Designing a minibinder against a thioredoxin domain-containing protein

A phenylalanine on a loop marks our site on the target, a thioredoxin domain-containing protein from Actinomycetes. Nearby helices offer hydrophobic side chains interspersed with acidic and polar ones.

The target: MTDPERHVYGRPDAPVTVLEFGDLECPYCRATAPVLRELVDTSDGRVRLVWRHFPLFEVHPYALAAALAAEAAGAHGKFWEMHDELLSHQDRLADQDLRAAALALGLDPDEVAGDGAQGYAPGISDDYTAGIELGVRGTPTLFVDGVRFHGKPTLERLREAVAVVA

The starting binder, 65 residues long: MKIYVAVEDKGKLPVKILSEEEFIKFSDEMLKEKGYSEEERKKITKERVEKAKEKGPGYSIFFRR

A model of the two together, with the target as the first chain:
């Protein structure tokens, strides 16, 4: 039902996929985002990034609301813009902040939060279940062409992993 | 005020967005399934509603089944 590759940064047909299970309230996801962006941007179209949600509900009380807002933005072609905005302001993930982010991106604030966001819940649920099935226990968890990436996601180490599978 | 709820159930994650009244009923049912007494369920539910009101709209409450 939910397209597992609905959130792609980079060329959709890139030969190598980095899959991220992430949480928009996670400080490690915030730290990793610019590294993954540079990995893709400097890959000459060989690497793409796919995001799937894995909200850590027990420690991140706004991760669910943030994920819903990003899904709503994605329905209007603005997933990565919202993703970047929310990661950059992880202290501003309450409904009013999500609505303000929507307005800044030209989106309907009533679609990104509250009752209007309910329809985006299945995508988050499906991503979470996929993460559990792949052994994801925390964020960010990265797979490079299906191979679990271990350790700190530095650009150098990610490039090494990409070279091995390419 | 809407309360966001995530329920983890054997790797599945139903998500709900509930009014305060709907949340109170839902929370009572979930805690009853866990074996909490009526007094315990009311106290926990009240504390969670108060926390959600303090934190504002968008705060989510998590249940593990």
């Amino acid at each position: 039902m939910t397209d597992p590759e609905r959130h792609v940064y980079g060329r959709p047909d890139a030969p190598v996929t980095v899959l991220e299970f992430g949480d928009l309230e996670c400080p490690y996801c915030r730290a990793t985002a610019p590294v993954l962006r540079e990995l893709v941007d400097t890959s000459d179209g060989r690497v793409r990034l796919v995001w799937r949600h894995f909200p850590l509900f027990e420690v991140h009380p706004y991760a669910l609301a943030a994920a819903l807002a990003a899904e709503a933005a994605g329905a209007h072609g603005k997933f990565w813009e919202m993703h970047d905005e929310l990661l950059s302001h992880q202290d501003r993930l309450a409904d009013q902040d999500l609505r303000a982010a929507a307005l800044a991106l030209g989106l309907d604030p009533d679609e990104v939060a509250g009752d209007g966001a309910q329809g985006y819940a299945p995508g988050i649920s499906d991503d979470y279940t996929a993460g559990i099935e792949l052994g994801v226990r925390g964020t960010p968890t990265l797979f490079v062409d299906g191979v679990r990436f271990h350790g700190k996601p530095t650009l150098e180490r990610l490039r090494e992993a990409v070279a091995v599978v390419a | 005020m809407k309360i966001y709820v995530a329920v983890e159930d054997k790797g599945k994650l139903p998500v709900k967005i509930l009014s305060e009244e709907e949340f109170i009923k839902f929370s009572d049912e979930m805690l009853k399934e866990k074996g909490y007494s009526e007094e315990e369920r009311k106290k926990i539910t009240k504390e969670r509603v108060e926390k959600a009101k303090e934190k504002g709209p968008g705060y989510s409450i998590f249940f593990r089944r």

The binder lays three strands and their neighboring loops against target Phe57, Leu64, Asp95 and Tyr128, among others. All structures and changes in binding here are computed, and none is measured in a laboratory. Each candidate makes substitutions in the best binder so far, the baseline, and is compared with it.

1. Are Gly11 to Trp and Pro57 to Lys an upgrade for binding? Result: No, a large predicted downgrade. In the baseline, these loop residues make backbone hydrogen bonds to target Thr129 and Asp95, respectively. The candidate has no reliable docked position, and neither substitution can be blamed alone.

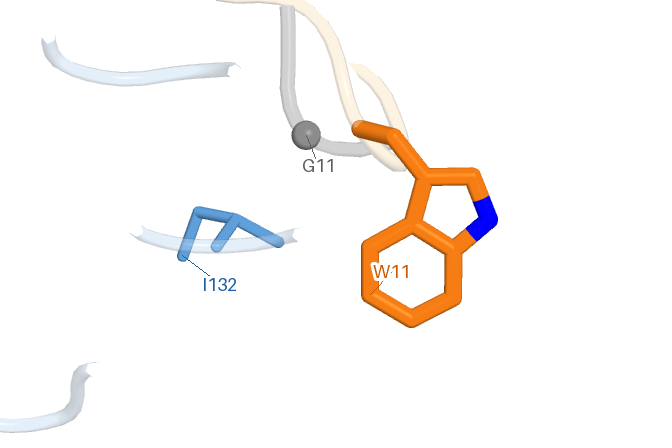
Gly11 to Trp near target Ile132, with the old residue gray, the new orange and the target blue. These views use one predicted model apiece and draw its polar contacts as dashes; only those that persist from model to model count as bonds in the text.

2. How would Val15 to Ser with Gly58 to Ile change the interaction? Result: It is predicted to weaken greatly. Binder Val15, on the second strand, rests against target Leu64 and Ala121, while the loop backbone at Gly58 hydrogen-bonds to target Asp95. No convincing complex emerges; perhaps serine sacrifices hydrophobic contact or isoleucine crowds the loop.

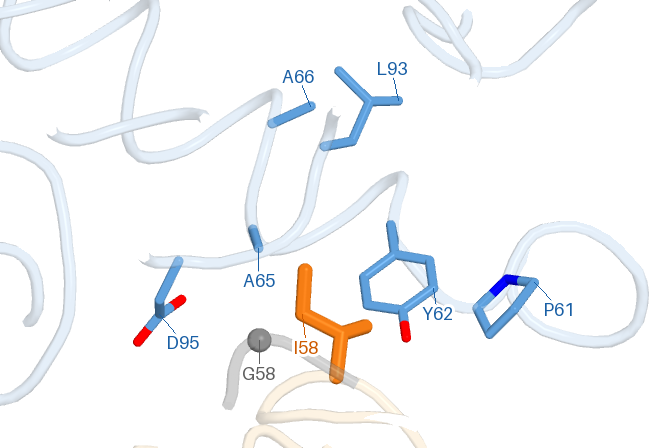
Gly58 to Ile, laid onto the earlier design's pose, near target Tyr62, Ala65 and Asp95.

3. With Ile17 to Glu and Pro57 to Gly, is binding tightened or loosened? Result: Much loosened, by prediction. Binder Glu17 still touches target Gln118, but leaves Gly114 and brings negative charge near Asp115, a plausible repulsion. Binder Gly57 retains only the backbone bond to target Asp95, and binder Lys2 and Tyr4 also lose packing.

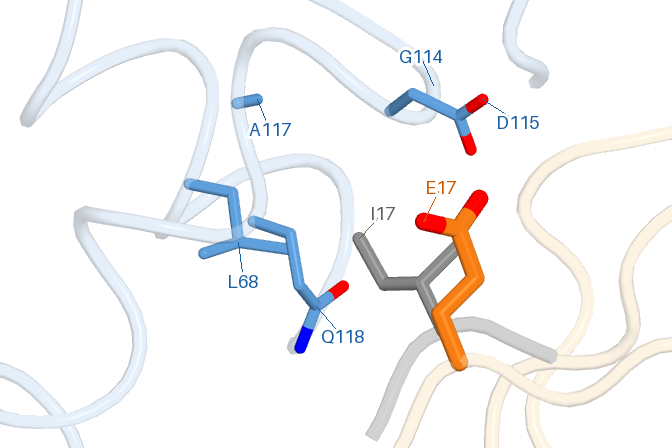
Ile17 to Glu beside target Gly114, Asp115 and Gln118.

4. Would Gly11 to Leu with Phe62 to Leu mature affinity? Result: No, predicted affinity erodes. Binder Leu11 newly reaches target Ile132 and Glu133. On the third strand, Leu62 keeps target Phe57 but loses Glu58, and binder Glu8 slips off target Tyr128. These losses may outweigh the gain.

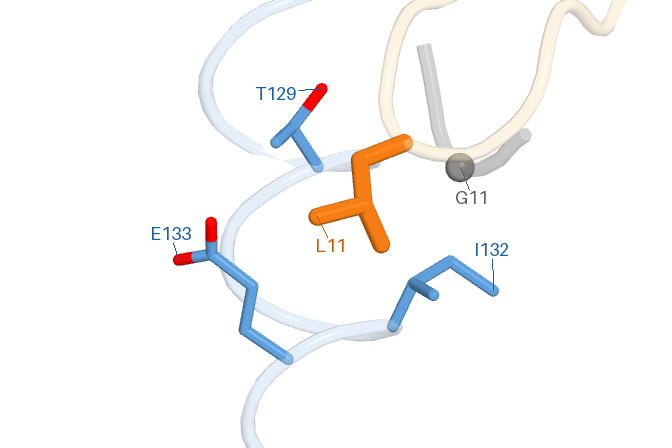
Gly11 to Leu beside target Thr129, Ile132 and Glu133.

5. Up, down or flat: binding after Tyr4 to Ala and Phe62 to Lys? Result: Far down, as computed. On the first strand, Tyr4 lies against target Ala65, Leu68 and Asp95, hydrogen-bonding to Asp95 and the Gly114 backbone. Alanine lacks its ring and hydroxyl, and lysine removes an aromatic partner of target Phe57. Either could explain why docking becomes uncertain.

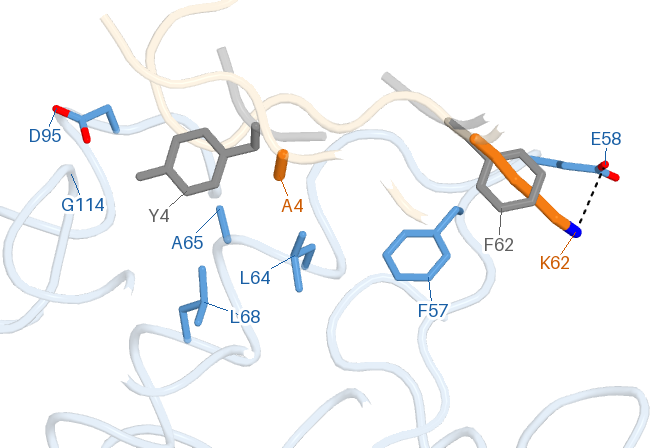
Tyr4 to Ala and Phe62 to Lys, with target Phe57, Leu68 and Asp95.

6. Do Ala6 to Glu and Glu8 to Gln upgrade the baseline? Result: No, modelled binding is sharply downgraded. The original first-strand residues touch target Phe57 and Tyr128, respectively, and the candidate finds no dependable placement. A larger, charged side chain beside the phenylalanine is one possible cause.

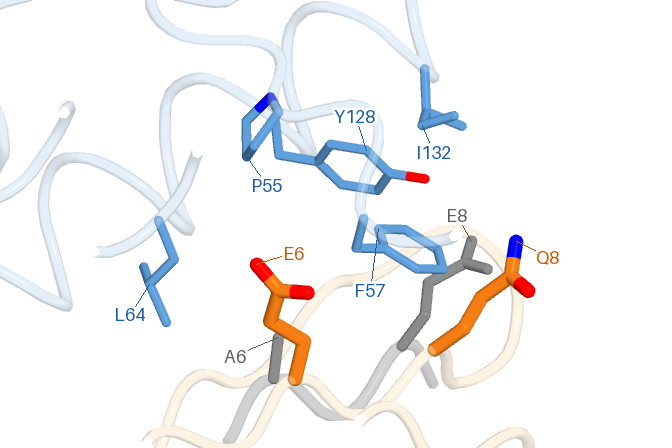
Ala6 to Glu and Glu8 to Gln, with target Phe57 and Tyr128.

7. What would Leu13 to Trp do to the interaction? Result: Weaken it greatly, in the prediction. This second-strand position keeps target Phe57, Ser125 and Tyr128, even adding a hydrogen bond to Tyr128. Yet binder Tyr4 loses target Asp95, and binder Glu8 loses its packing against Tyr128, suggesting that the bulkier ring disturbs the wider fit.

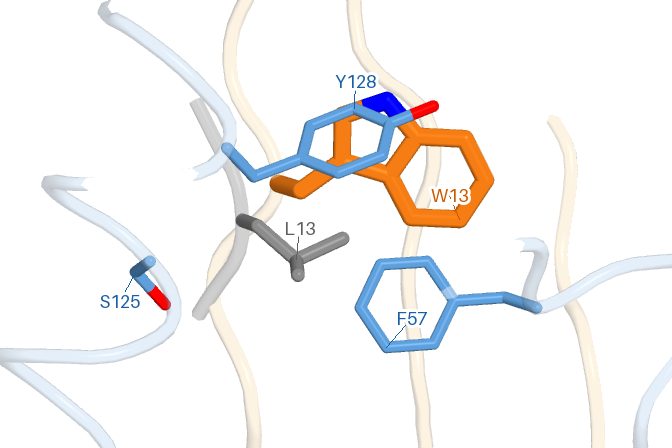
Leu13 to Trp among target Phe57, Ser125 and Tyr128.

8. Do Tyr4 to Arg and Lys12 to Arg tighten or loosen binding? Result: They loosen it, as modelled. Binder Arg4 gains target Leu64 and Gln118 but gives up Ala65 and Asp95, despite the latter's opposite charge. Binder Arg12 settles against target Thr129, while binder Lys2 loses its salt bridge to target Asp115. The new contacts apparently fail to compensate.

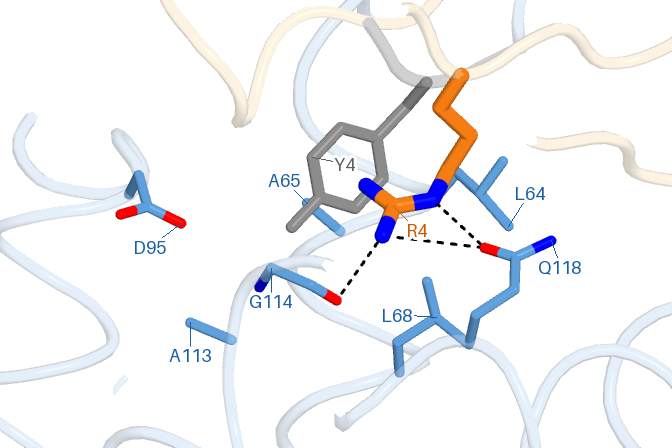
Tyr4 to Arg among target Leu64, Leu68, Asp95 and Gln118.

9. Are Ile17 to Pro and Tyr59 to Phe affinity-maturing? Result: No, expected affinity erodes severely. Binder Ile17 ordinarily meets target Gly114 and Gln118, and binder Tyr59 meets target Pro61 and Tyr62. No trustworthy arrangement remains. Proline, lacking a backbone amide hydrogen, may disrupt the strand, though the lost hydroxyl could also matter.

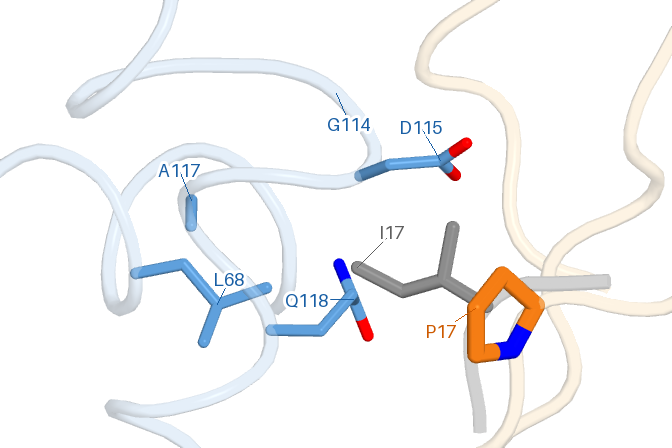
Ile17 to Pro near target Gly114, Ala117 and Gln118.

10. Is binding up, down or flat after Gly11 to Ile and Tyr59 to Ile? Result: Down, by prediction. Binder Ile11 adds packing against target Thr129, Ile132 and Glu133, while Ile59, in another binder loop, keeps target Pro61 but loses Tyr62. That aromatic pairing may be worth more than the added contacts.

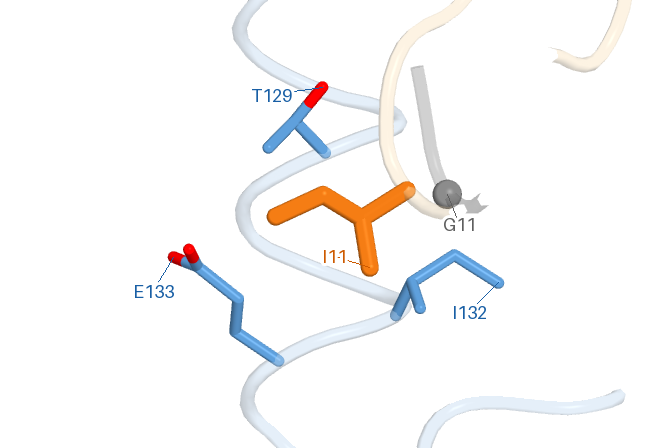
Gly11 to Ile beside target Thr129, Ile132 and Glu133.

11. Is Gly58 to Lys with Tyr59 to Leu an upgrade? Result: No, a steep downgrade in computed binding. This loop normally touches target Asp95, Pro61 and Tyr62, but the candidate cannot be placed with confidence. The loop may need glycine's compactness, tyrosine's ring or both.

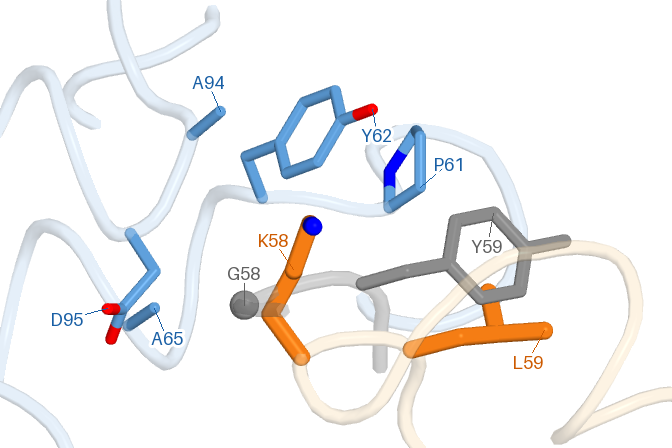
Gly58 to Lys and Tyr59 to Leu, with target Pro61, Tyr62 and Asp95.

12. How would Lys16 to Tyr and Lys43 to Arg change the interaction? Result: They are predicted to strengthen it, and both join the baseline. Position 16, on the second strand, only grazes target Gln118 before and after; position 43, on the second helix, makes no lasting target contact. The contacts leave this gain unexplained.

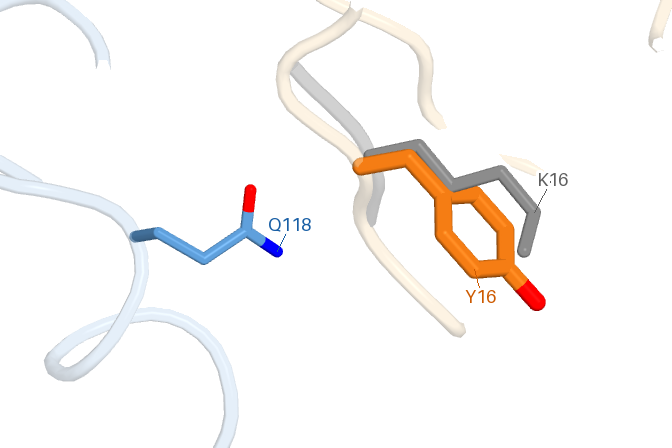
Lys16 to Tyr near target Gln118.

13. With Glu8 to Leu and Val15 to Lys, is binding tighter or looser? Result: Looser, as computed. Binder Leu8 still meets target Tyr128, but binder Lys15 leaves target Leu64 and Ala121 for Gln118, perhaps because charge suits that hydrophobic patch poorly. The binder also loses Leu13's packing against target Tyr128 and backbone bonds to target Tyr62 and Asp95.

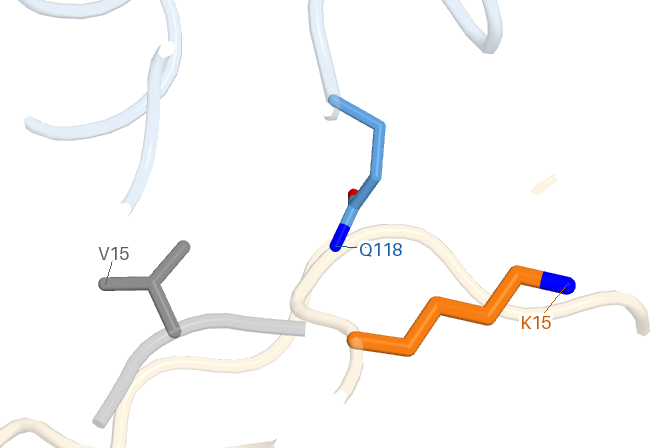
Val15 to Lys near target Gln118, with the old binder laid onto the new pose.

14. Would Ala6 to Trp with Gly58 to Trp count as affinity maturation? Result: No, predicted affinity falls heavily. Two tiny residues, contacting target Phe57 and Asp95 respectively, become the largest available, and no credible complex results. Crowding at either spot is a reasonable inference.

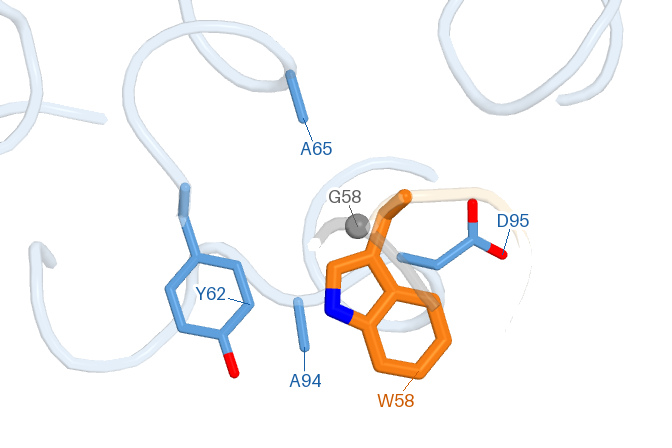
Gly58 to Trp near target Tyr62, Ala65, Ala94 and Asp95.

15. Up, down or flat: binding after Pro57 to Gly alone? Result: Up, as modelled, and glycine enters the baseline. The backbone bond to target Asp95 survives without proline's packing, which does not explain the improvement. It does suggest that Glu17 is the liability in candidate 3, although the baselines differ.

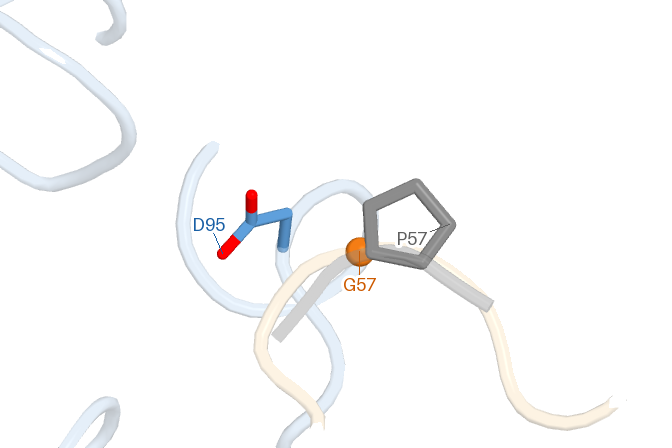
Pro57 to Gly beside target Asp95.

16. Are Pro14 to Glu and Lys34 to Leu an upgrade? Result: Yes, a predicted upgrade, and both carry forward. On the second strand, Pro14 only brushes target Ser125; its replacement has no persistent target contact, nor does either residue at first-helix position 34. Binder Lys2 loses packing against target Asp115. Nothing here accounts for the gain.

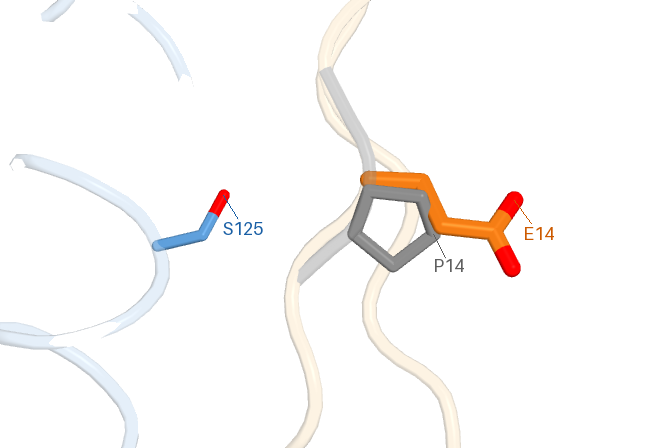
Pro14 to Glu near target Ser125.

17. How would Gly57 to Glu change the interaction? Result: It likely wouldn't, by prediction, so the baseline stands. Glutamate keeps the backbone bond and leans against target Asp95, while binder Lys2 and Leu13 gain packing. Repulsion between the two acids may offset those additions.

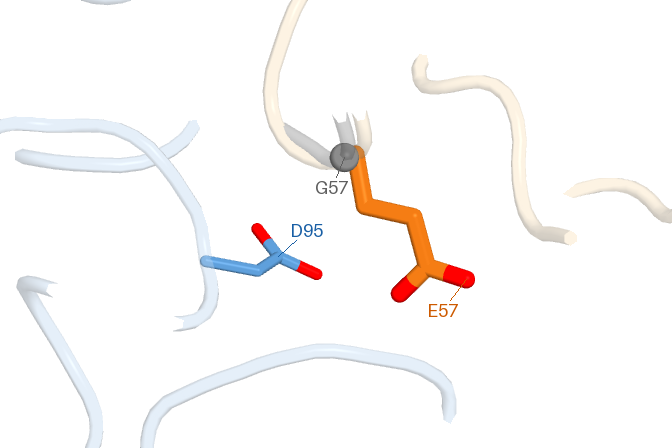
Gly57 to Glu beside target Asp95.

18. With Asp28 to Asn and Glu29 to Lys, is binding tightened or loosened? Result: Seemingly neither, as computed, and the pair is not kept. Both first-helix positions stay clear of the target, which may be why their charge matters little. Binder Lys2 regains packing against target Asp115 without evident benefit.

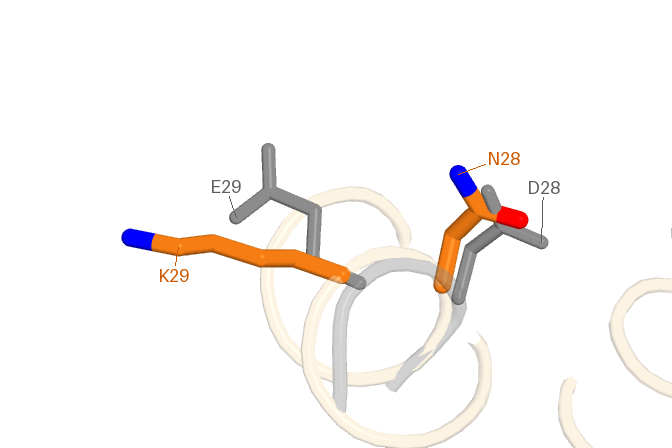
Asp28 to Asn and Glu29 to Lys, with no target residue close enough to draw.

19. Would Met30 to Val with Gly57 to Pro mature affinity? Result: No, expected affinity stays flat, and the baseline holds. First-helix position 30 remains off the interface, proline again nestles against target Asp95, and binder Lys2 and Leu13 gain packing. Glycine's earlier advantage may depend on context, or valine may mask it.

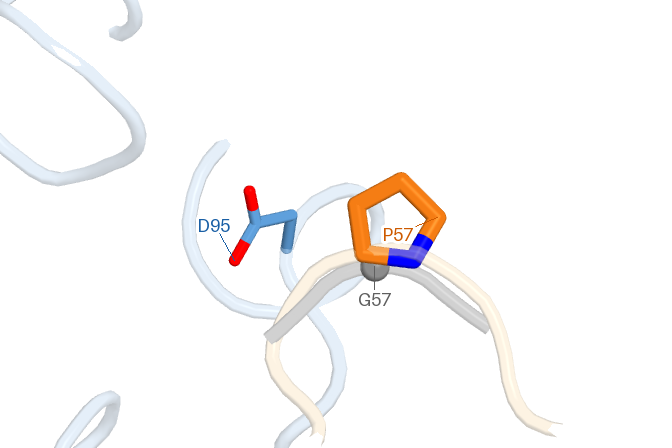
Gly57 to Pro beside target Asp95.

The best design is candidate 16, carrying Pro14 to Glu, Lys16 to Tyr, Lys34 to Leu, Lys43 to Arg and Pro57 to Gly. Its interface is confidently modelled, and its predicted binding is far better than the starting binder's.

Its sequence: MKIYVAVEDKGKLEVYILSEEEFIKFSDEMLKELGYSEEERKRITKERVEKAKEKGGGYSIFFRR

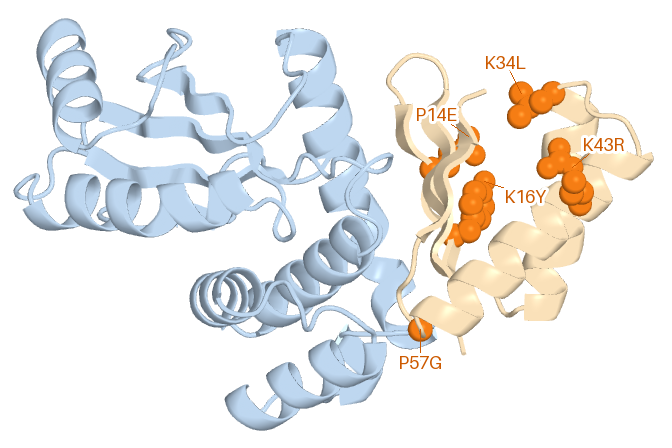
The whole final complex, target pale blue and binder pale orange, with side chains that differ from the start as orange spheres.

What, then, does this target want? The predictions favor keeping the binder's aromatic contacts: Tyr4 against target Leu68 and Asp95, Tyr59 against target Pro61 and Tyr62, and Phe62 against target Phe57 and Glu58. They favor medium-sized hydrophobic side chains at binder Leu13, Val15 and Ile17, and small residues at Ala6, Gly11 and Gly58. Binder Lys2 and Arg64 supply salt bridges to target Asp115 and Glu58. Most of these preferences are inferred from paired substitutions and remain tentative.

Binder position 57 holds target Asp95 through its backbone and accepts glycine, glutamate or proline. The predicted gains arise there and at positions with little or no target contact. The predictions argue against tryptophan at binder position 13 and, less directly, against bulk at 6 or 58, polar side chains at 15, and an acid or proline at 17. Extra local contacts do not appear to pay when established ones are lost.